# Mutating a minibinder against the chaperone TorD

The target, Shewanella TorD: MRLGLLIANLFNALGVNSVEASMTISREEMQAMAQVLHNLWFQPPSAELLAQFSQVDWCQEWPLARSQASMQGCELLSKPQASLDELLKDYSRLFIGPGVPLCPPWGSVYLCETGLLNDVSTQALMAFYRQAGINIDSERNEPLDHMGLLLAMLANGLGADAALGSDEIYCSDAWLAQLLAQFIMTFAPACIDRLADHSDTDYYRALALLTRDYLQQLTVWLELQG

The starting 80-residue minibinder: MKFSESFIKYLKEMKKNGYKVYIINPNGKKILLDNPEYESEDDAILSIVVEKDGEILTYFLSIKNGELTPYGAITFRKRR

A model of the two together, with the target as the first chain:
């Protein structure tokens, strides 16, 4: 048992603001949560993913489970899940189609007047990555402003080995804060509202709860790092 | 999980050149990979991170029925 985590949970139970909760979360924990959310947003449900997630004690292992929203999401993920077929139906309704998905996972759909993929905001994101020397390749040819790819980029930037001694470019908290503020939080609240409003399964209801709390906490966390 | 011989050779080459190689499980746990050829697990989704000063290469992998299929990558290389 990790004494430090237990002590932090006790202090959060007594505390009232998210600033204190964010101060106790390590960079590795922020990275790990981004990785989980990336998989939930980006991967269609599958037997292998569900098997891996069933091994997680969500309420104990999710670093933000002391927040009410995250605890609620963790409780939903800890329950028996809908069948794979039901999860795939929900995934398809929410993110794929037919027609316009109920929860389009791309930033330009919310930010651009046309509501189309690969519009001006997407081009701005690509330029932002290019200036940092970042290349992203996806087999599915997803636009780079897909919520799941943005979460993967957060996980990548947060997970960079600090022992490399680079405080500057791709690993800097300032760069990550800019990514989050300019390219994620500009549309994520609306996207997450769609997910919460339209999800049919506890799996995707949980995703809405966990993602909303994570992005709010990460915003504060990055400001505190400086 | 079962990496192809060419991917194992690639990871060994990177380790010889001073890169650290990590597995990231779907639950976010990051595990330093000391020996890239020893792992064998059933179906999985995971990431491999190969990193060294100024360079981070992340590979997104699906392992199904013993076959490894990449589904994406994020690469960063420091200019100059």
């Amino acid at each position: 048992m990790r004494l430090g985590l237990l002590i932090a949970n006790l202090f959060n139970a007594l505390g009232v603001n998210s600033v204190e909760a964010s101060m106790t979360i390590s960079r590795e924990e922020m990275q790990a949560m981004a990785q989980v959310l990336h998989n939930l947003w980006f991967q269609p449900p599958s037997a292998e993913l569900l098997a891996q997630f069933s091994q997680v004690d969500w309420c104990q292992e999710w670093p933000l489970a002391r927040s009410q929203a995250s605890m609620q999401g963790c409780e939903l993920l800890s329950k028996p899940q809908a069948s794979l077929d039901e999860l795939l139906k929900d995934y398809s309704r929410l993110f794929i189609g037919p027609g316009v998905p109920l929860c389009p996972p791309w930033g330009s759909v919310y930010l651009c007047e046309t509501g189309l993929l690969n519009d001006v905001s997407t081009q701005a994101l690509m330029a932002f990555y290019r200036q940092a020397g970042i290349n992203i390749d996806s087999e599915r040819n997803e636009p780079l402003d897909h919520m799941g790819l943005l979460l993967a980029m957060l996980a990548n930037g947060l997970g960079a080995d600090a022992a490399l001694g680079s405080d500057e470019i791709y690993c800097s908290d300032a760069w990550l804060a800019q990514l989050l503020a300019q390219f994620i939080m500009t549309f994520a609240p609306a996207c997450i509202d769609r997910l919460a409003d339209h999800s049919d399964t506890d799996y995707y209801r949980a995703l809405a709860l966990l993602t909303r709390d994570y992005l709010q906490q990460l915003t504060v966390w990055l400001e505190l790092q400086g | 999980m079962k990496f192809s011989e060419s991917f194992i050779k690639y990871l060994k080459e990177m380790k010889k050149n001073g890169y650290k190689v990590y597995i990231i499980n779907p639950n976010g746990k990051k595990i330093l990979l000391d020996n890239p050829e020893y792992e064998s697990e059933d179906d999985a989704i995971l990431s491999i991170v190969v990193e060294k000063d100024g360079e981070i290469l992340t590979y997104f992998l699906s392992i199904k029925n013993g076959e490894l299929t990449p589904y994406g990558a994020i690469t960063f290389r420091k200019r100059r």

The site combines helices with an exposed strand. The binder's fifth strand pairs backbone to backbone with target Gly133 through Glu139, while its side chains meet the helices around target Phe42 and Ala152.

All structures and outcomes here are computed predictions, with no binding measured. Each variant is built on, and compared with, the best design so far, called the template.

## Ile56Glu/Tyr71Met/Lys78Met

Binder Ile56, in strand 4, touches target Ala160 and Tyr170. Tyr71, in strand 5, meets target Phe42, Gln43 and Glu139, and loop residue Lys78 touches target Ile169. Together, the mutations reduce predicted binding and are dropped. The model cannot place the binder reliably, and no single mutation can be blamed.

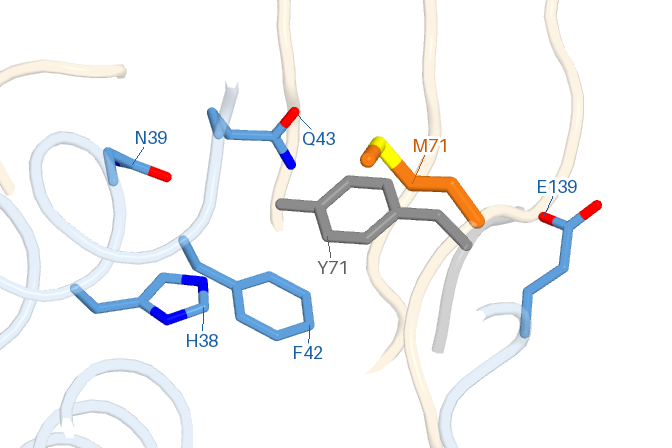
Tyr71Met overlaid on the template's pose, with the old side chain gray, the new one orange, and target residues including Phe42 and Gln43 blue. Each close-up shows one of several predicted models, with close polar atoms joined by dashes; the text goes by what most predictions agree on, which may be fewer bonds.

## Phe76Tyr

In binder strand 5, Phe76 lies against target Ala132, Ile134, Ile169 and Tyr170. Tyrosine is predicted to be advantageous and joins the template. Its ring keeps only the Ile134 and Tyr170 contacts, which leaves the gain unexplained.

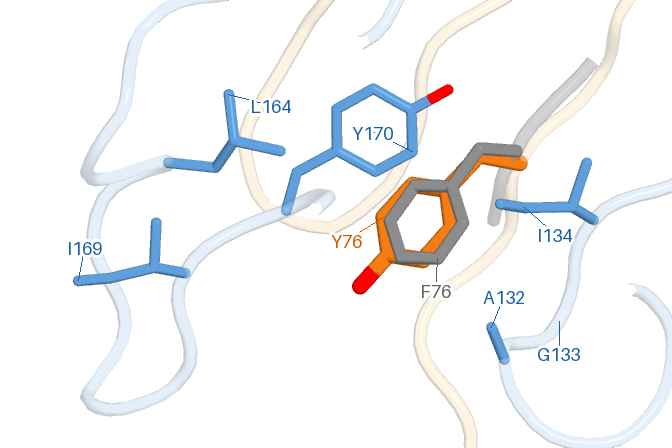
Phe76Tyr beside target Ile134, Ile169 and Tyr170.

## Tyr71Glu/Ile74Met

Binder Tyr71 touches target Phe42 and hydrogen bonds to Gln43. Along the same strand, Ile74 nestles among target Ile136, Ala152, Met153 and Asn156. The pair brings a large predicted loss and is discarded. No dependable binding arrangement emerges, and either mutation could be responsible.

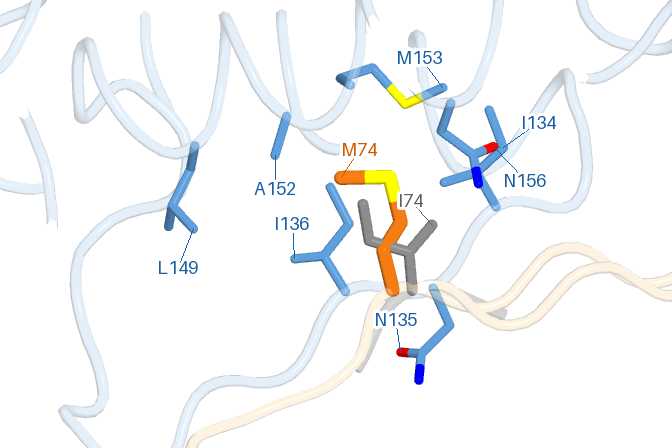
Ile74Met among target Ile136, Ala152, Met153 and Asn156.

## Ile56Met/Ile74Thr

Binder Ile56 now rests against target Leu164 and Tyr170, while Ile74 occupies its mostly nonpolar pocket. This variant is far inferior by the score, so the template stands. The binder's placement becomes uncertain. Smaller, more polar threonine may suit the pocket poorly, though Met56 could contribute.

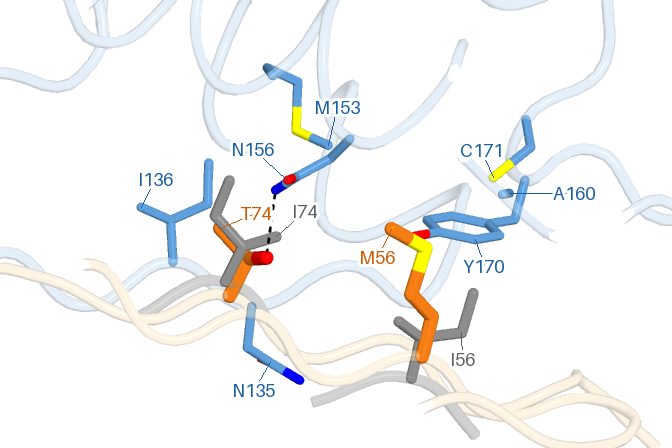
Ile56Met/Ile74Thr with target Ile136, Met153, Ala160 and Tyr170.

## Ile74Ser

Here only binder Ile74 changes, between target Ile136 on the strand and Ala152 and Met153 on the helix. Serine is predicted to be severely damaging, and isoleucine stays. Again the model finds no convincing complex. A short polar side chain probably cannot replace the branched hydrocarbon that fills this space.

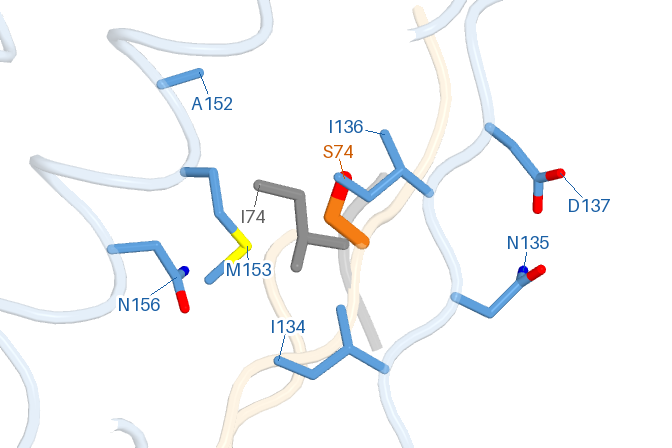
Ile74Ser overlaid on the template's pose, near target Ile136, Ala152 and Met153.

## Asp43Thr

Asp43, in a binder loop, sits against target Glu48, which is also negatively charged. Predicted binding is greatly improved, making this the template.

Thr43 has no consistent partner, but the binder shifts. Its Ile63 reaches target Glu48 and its Tyr71 hydrogen bonds to target His38, while its Ile24 and Pro26 lose contacts. The likely benefit is relief from charge repulsion.

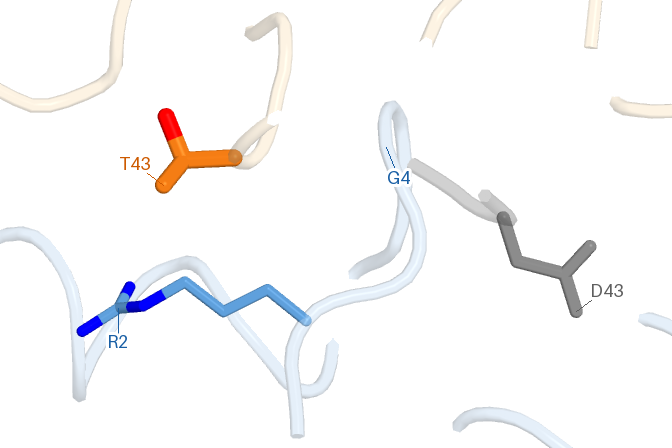
Asp43Thr near target Arg2 and Gly4, with the earlier binder overlaid on the new pose.

## Thr43Tyr/Tyr71Ser

Binder Thr43 lacks a stable contact, whereas Tyr71 touches target His38, Phe42, Gln43 and Glu139. The result is a predicted gain, and both mutations carry forward.

Tyr43 grazes target Gln52. Ser71 preserves the hydrogen bond to target Gln43 and the backbone pairing with Glu139, suggesting the ring is dispensable here. Binder Asn25 and Ser47 also gain hydrogen bonds to target Gln35. This variant cannot divide the credit.

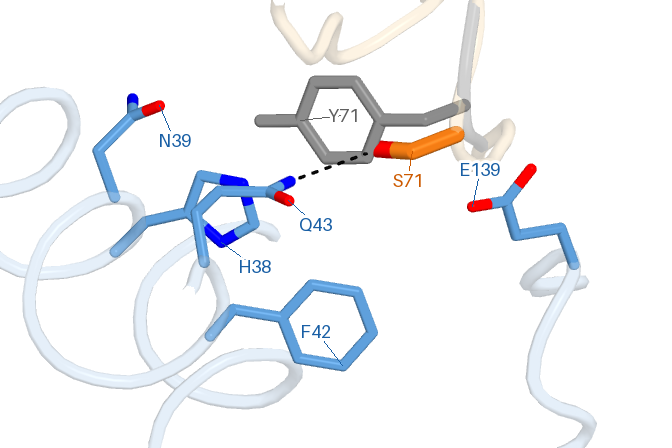
Tyr71Ser beside target His38, Phe42, Gln43 and Glu139.

## Ile45Gly

From binder strand 3, Ile45 contacts target Gln35, Val36, Asn39, Leu49 and Phe53. By the model, the glycine variant is less likely to bind, and it is set aside. Gly45 only skims target Gln35 and Asn39, and binder Ser47 loses its bonds to Gln35. Removing the side chain probably leaves a nonpolar patch uncovered and may loosen the strand.

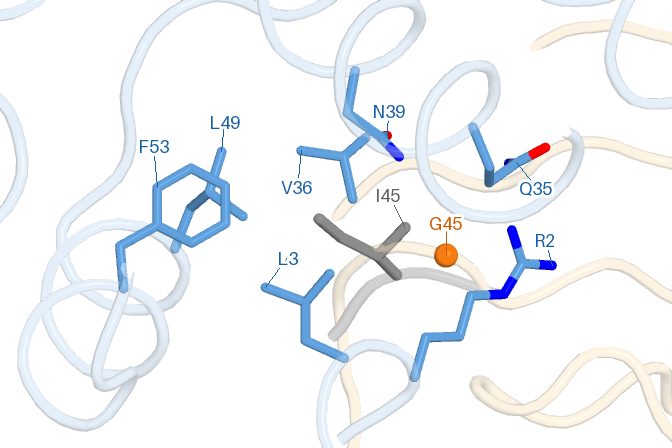
Ile45Gly with target Gln35, Val36, Asn39, Leu49 and Phe53.

## Lys30Leu

Lys30, in binder strand 2, makes glancing contact with target Asp161. Predicted binding is essentially unchanged, so lysine remains. Leu30 reaches target Ala163 and Leu164 and binder Tyr43 gains contacts, but binder Ile45 loses packing against target Asn39 and Leu49. These changes may cancel.

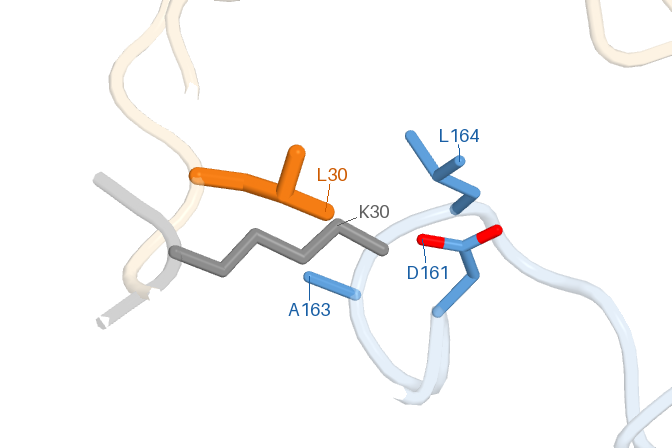
Lys30Leu near target Asp161, Ala163 and Leu164.

## Lys78Gln

In the binder's tail, Lys78 now has no lasting target contact. Glutamine is predicted to be tolerated, without earning a place in the template. It hydrogen bonds to target Ser166, perhaps merely replacing a bond to water.

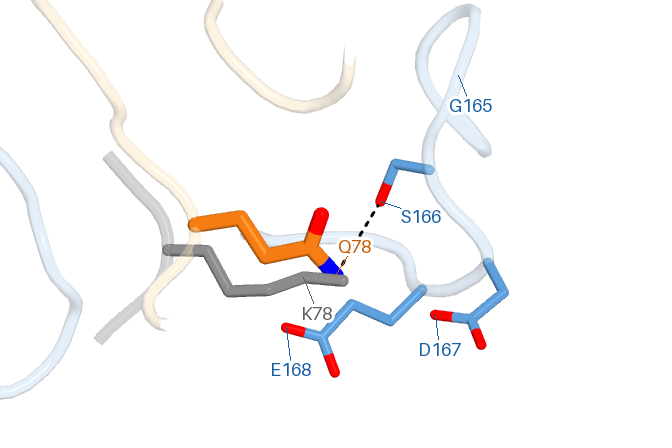
Lys78Gln beside target Ser166, Asp167 and Glu168.

## Phe60Gln

Binder Phe60 projects from strand 4 onto target His38, Phe42, Leu149 and Ala152. Predicted binding is sharply reduced, and phenylalanine is retained. Gln60 touches target Asn156 instead, the binder shifts, and contacts with target Gln35 and Gln52 are lost. A polar amide seems a poor substitute for the ring on this largely nonpolar surface.

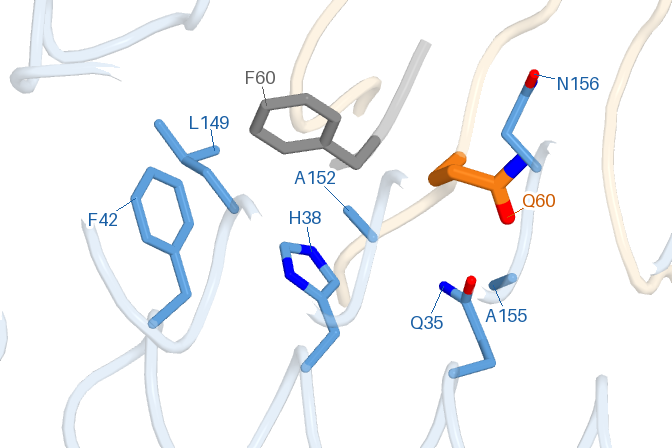
Phe60Gln among target His38, Phe42, Leu149, Ala152 and Asn156.

## Gly72Leu

Gly72, in the binder's pairing strand, lightly brushes target Asp137 and Ser138. The variant is about level by the score and is not adopted. Leu72 settles against target Ser138 and Leu149, while binder Phe60 trades target Phe42 and Leu149 for Ala155. Leucine may largely redistribute existing packing.

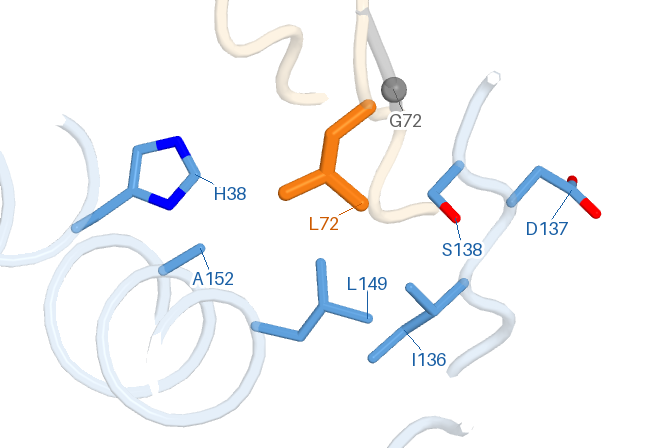
Gly72Leu near target Asp137, Ser138 and Leu149.

## Gly66Asn/Thr75Arg

Binder loop residue Gly66 just reaches target Glu48, and Thr75, in strand 5, pairs with the backbone of target Asn135. A large predicted loss follows, and neither mutation is kept. Both local contacts persist, although binder Asn25 and Ser47 lose their hydrogen bonds to target Gln35. The contacts do not reveal which mutation causes this, or how.

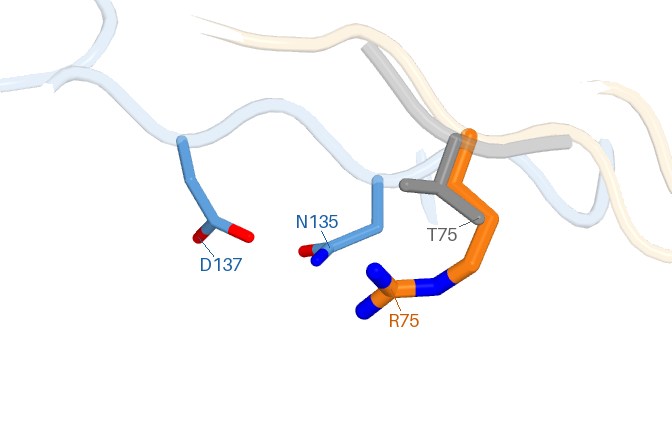
Thr75Arg beside target Asn135 and Asp137.

## Ser47Ile/Ile56Arg/Gly72Leu

Binder Ser47, in strand 3, hydrogen bonds to target Gln35. Ile56 touches target Leu164 and Tyr170, and Gly72 skims target Asp137 and Ser138. The combination is superior by the score and becomes the template.

Ile47 leans against target Gln35, and Leu72 again meets target Ser138 and Leu149. Arg56 touches target Ala160 and hydrogen bonds to the backbone of Asn156 and Gly159, at a helix end where positive charge is often favorable. Since Gly72Leu alone was neutral, the gain probably involves at least one of the other mutations.

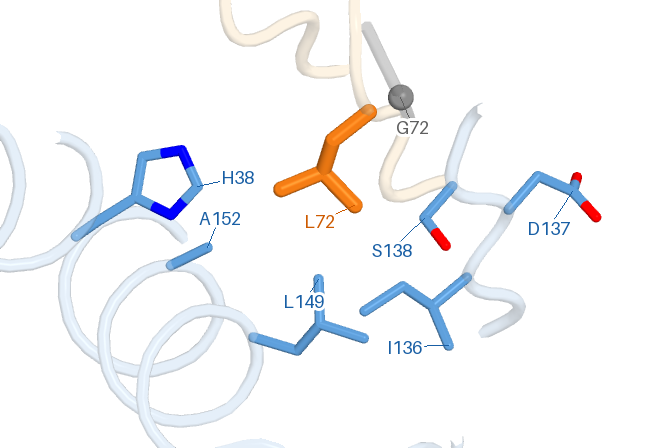
Gly72Leu within the triple variant, near target Ser138 and Leu149.

## Tyr43Thr

Binder Tyr43 makes only marginal contact with target Gln52. Returning to threonine is predicted to be damaging, so tyrosine stays. Thr43 hydrogen bonds to Gln52, but the backbone of binder Asp42 loses its own bond to that residue. Tyrosine may help indirectly, by positioning the loop.

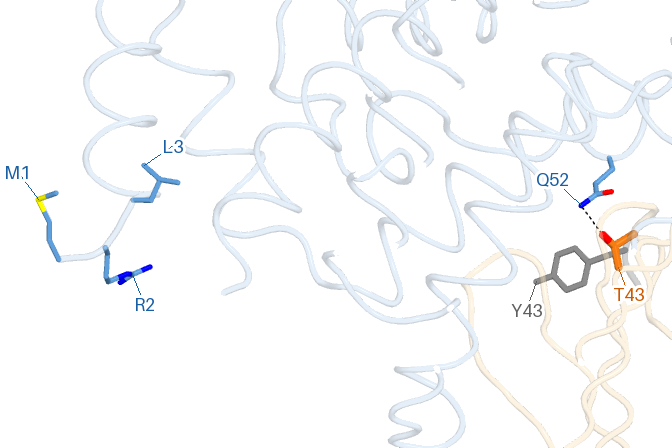
Tyr43Thr near target Arg2, Leu3 and Gln52.

## The resulting design

The best design overall: MKFSESFIKYLKEMKKNGYKVYIINPNGKKILLDNPEYESEDYAILIIVVEKDGERLTYFLSIKNGELTPSLAITYRKRR

It carries Asp43Tyr/Ser47Ile/Ile56Arg/Tyr71Ser/Gly72Leu/Phe76Tyr. By the model, it is far more likely to bind than the starting design, and its interface is confidently predicted.

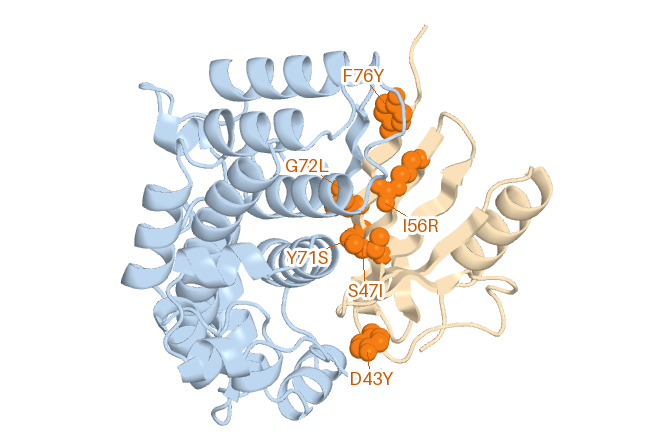
The final complex, with the target pale blue, the binder pale orange, and side chains that differ from the start as orange spheres.

## What TorD wants from a binder

The predictions favor a strand that pairs with target Gly133 through Glu139 using binder positions 71, 73, 75 and 77, supported by nonpolar side chains. Binder Ile74 supplies branched bulk between target Ile136 and Met153, Phe60 lays an aromatic ring against target His38 and Ala152, and Ile45 covers target Val36. Serine at 74, glutamine at 60 and glycine at 45 each reduce predicted binding.

Around this core, the model prefers tyrosine at binder position 76 and an uncharged residue at 43, with tyrosine ahead of threonine. Binder Ile47, Arg56, Ser71 and Leu72 fit well, though their predicted gains come only in combinations. New contacts at binder positions 30 and 78 make little difference. The predictions argue against an acidic residue at 43 beside target Glu48, against Gly66Asn/Thr75Arg together, and against making the binder's nonpolar anchors small or polar.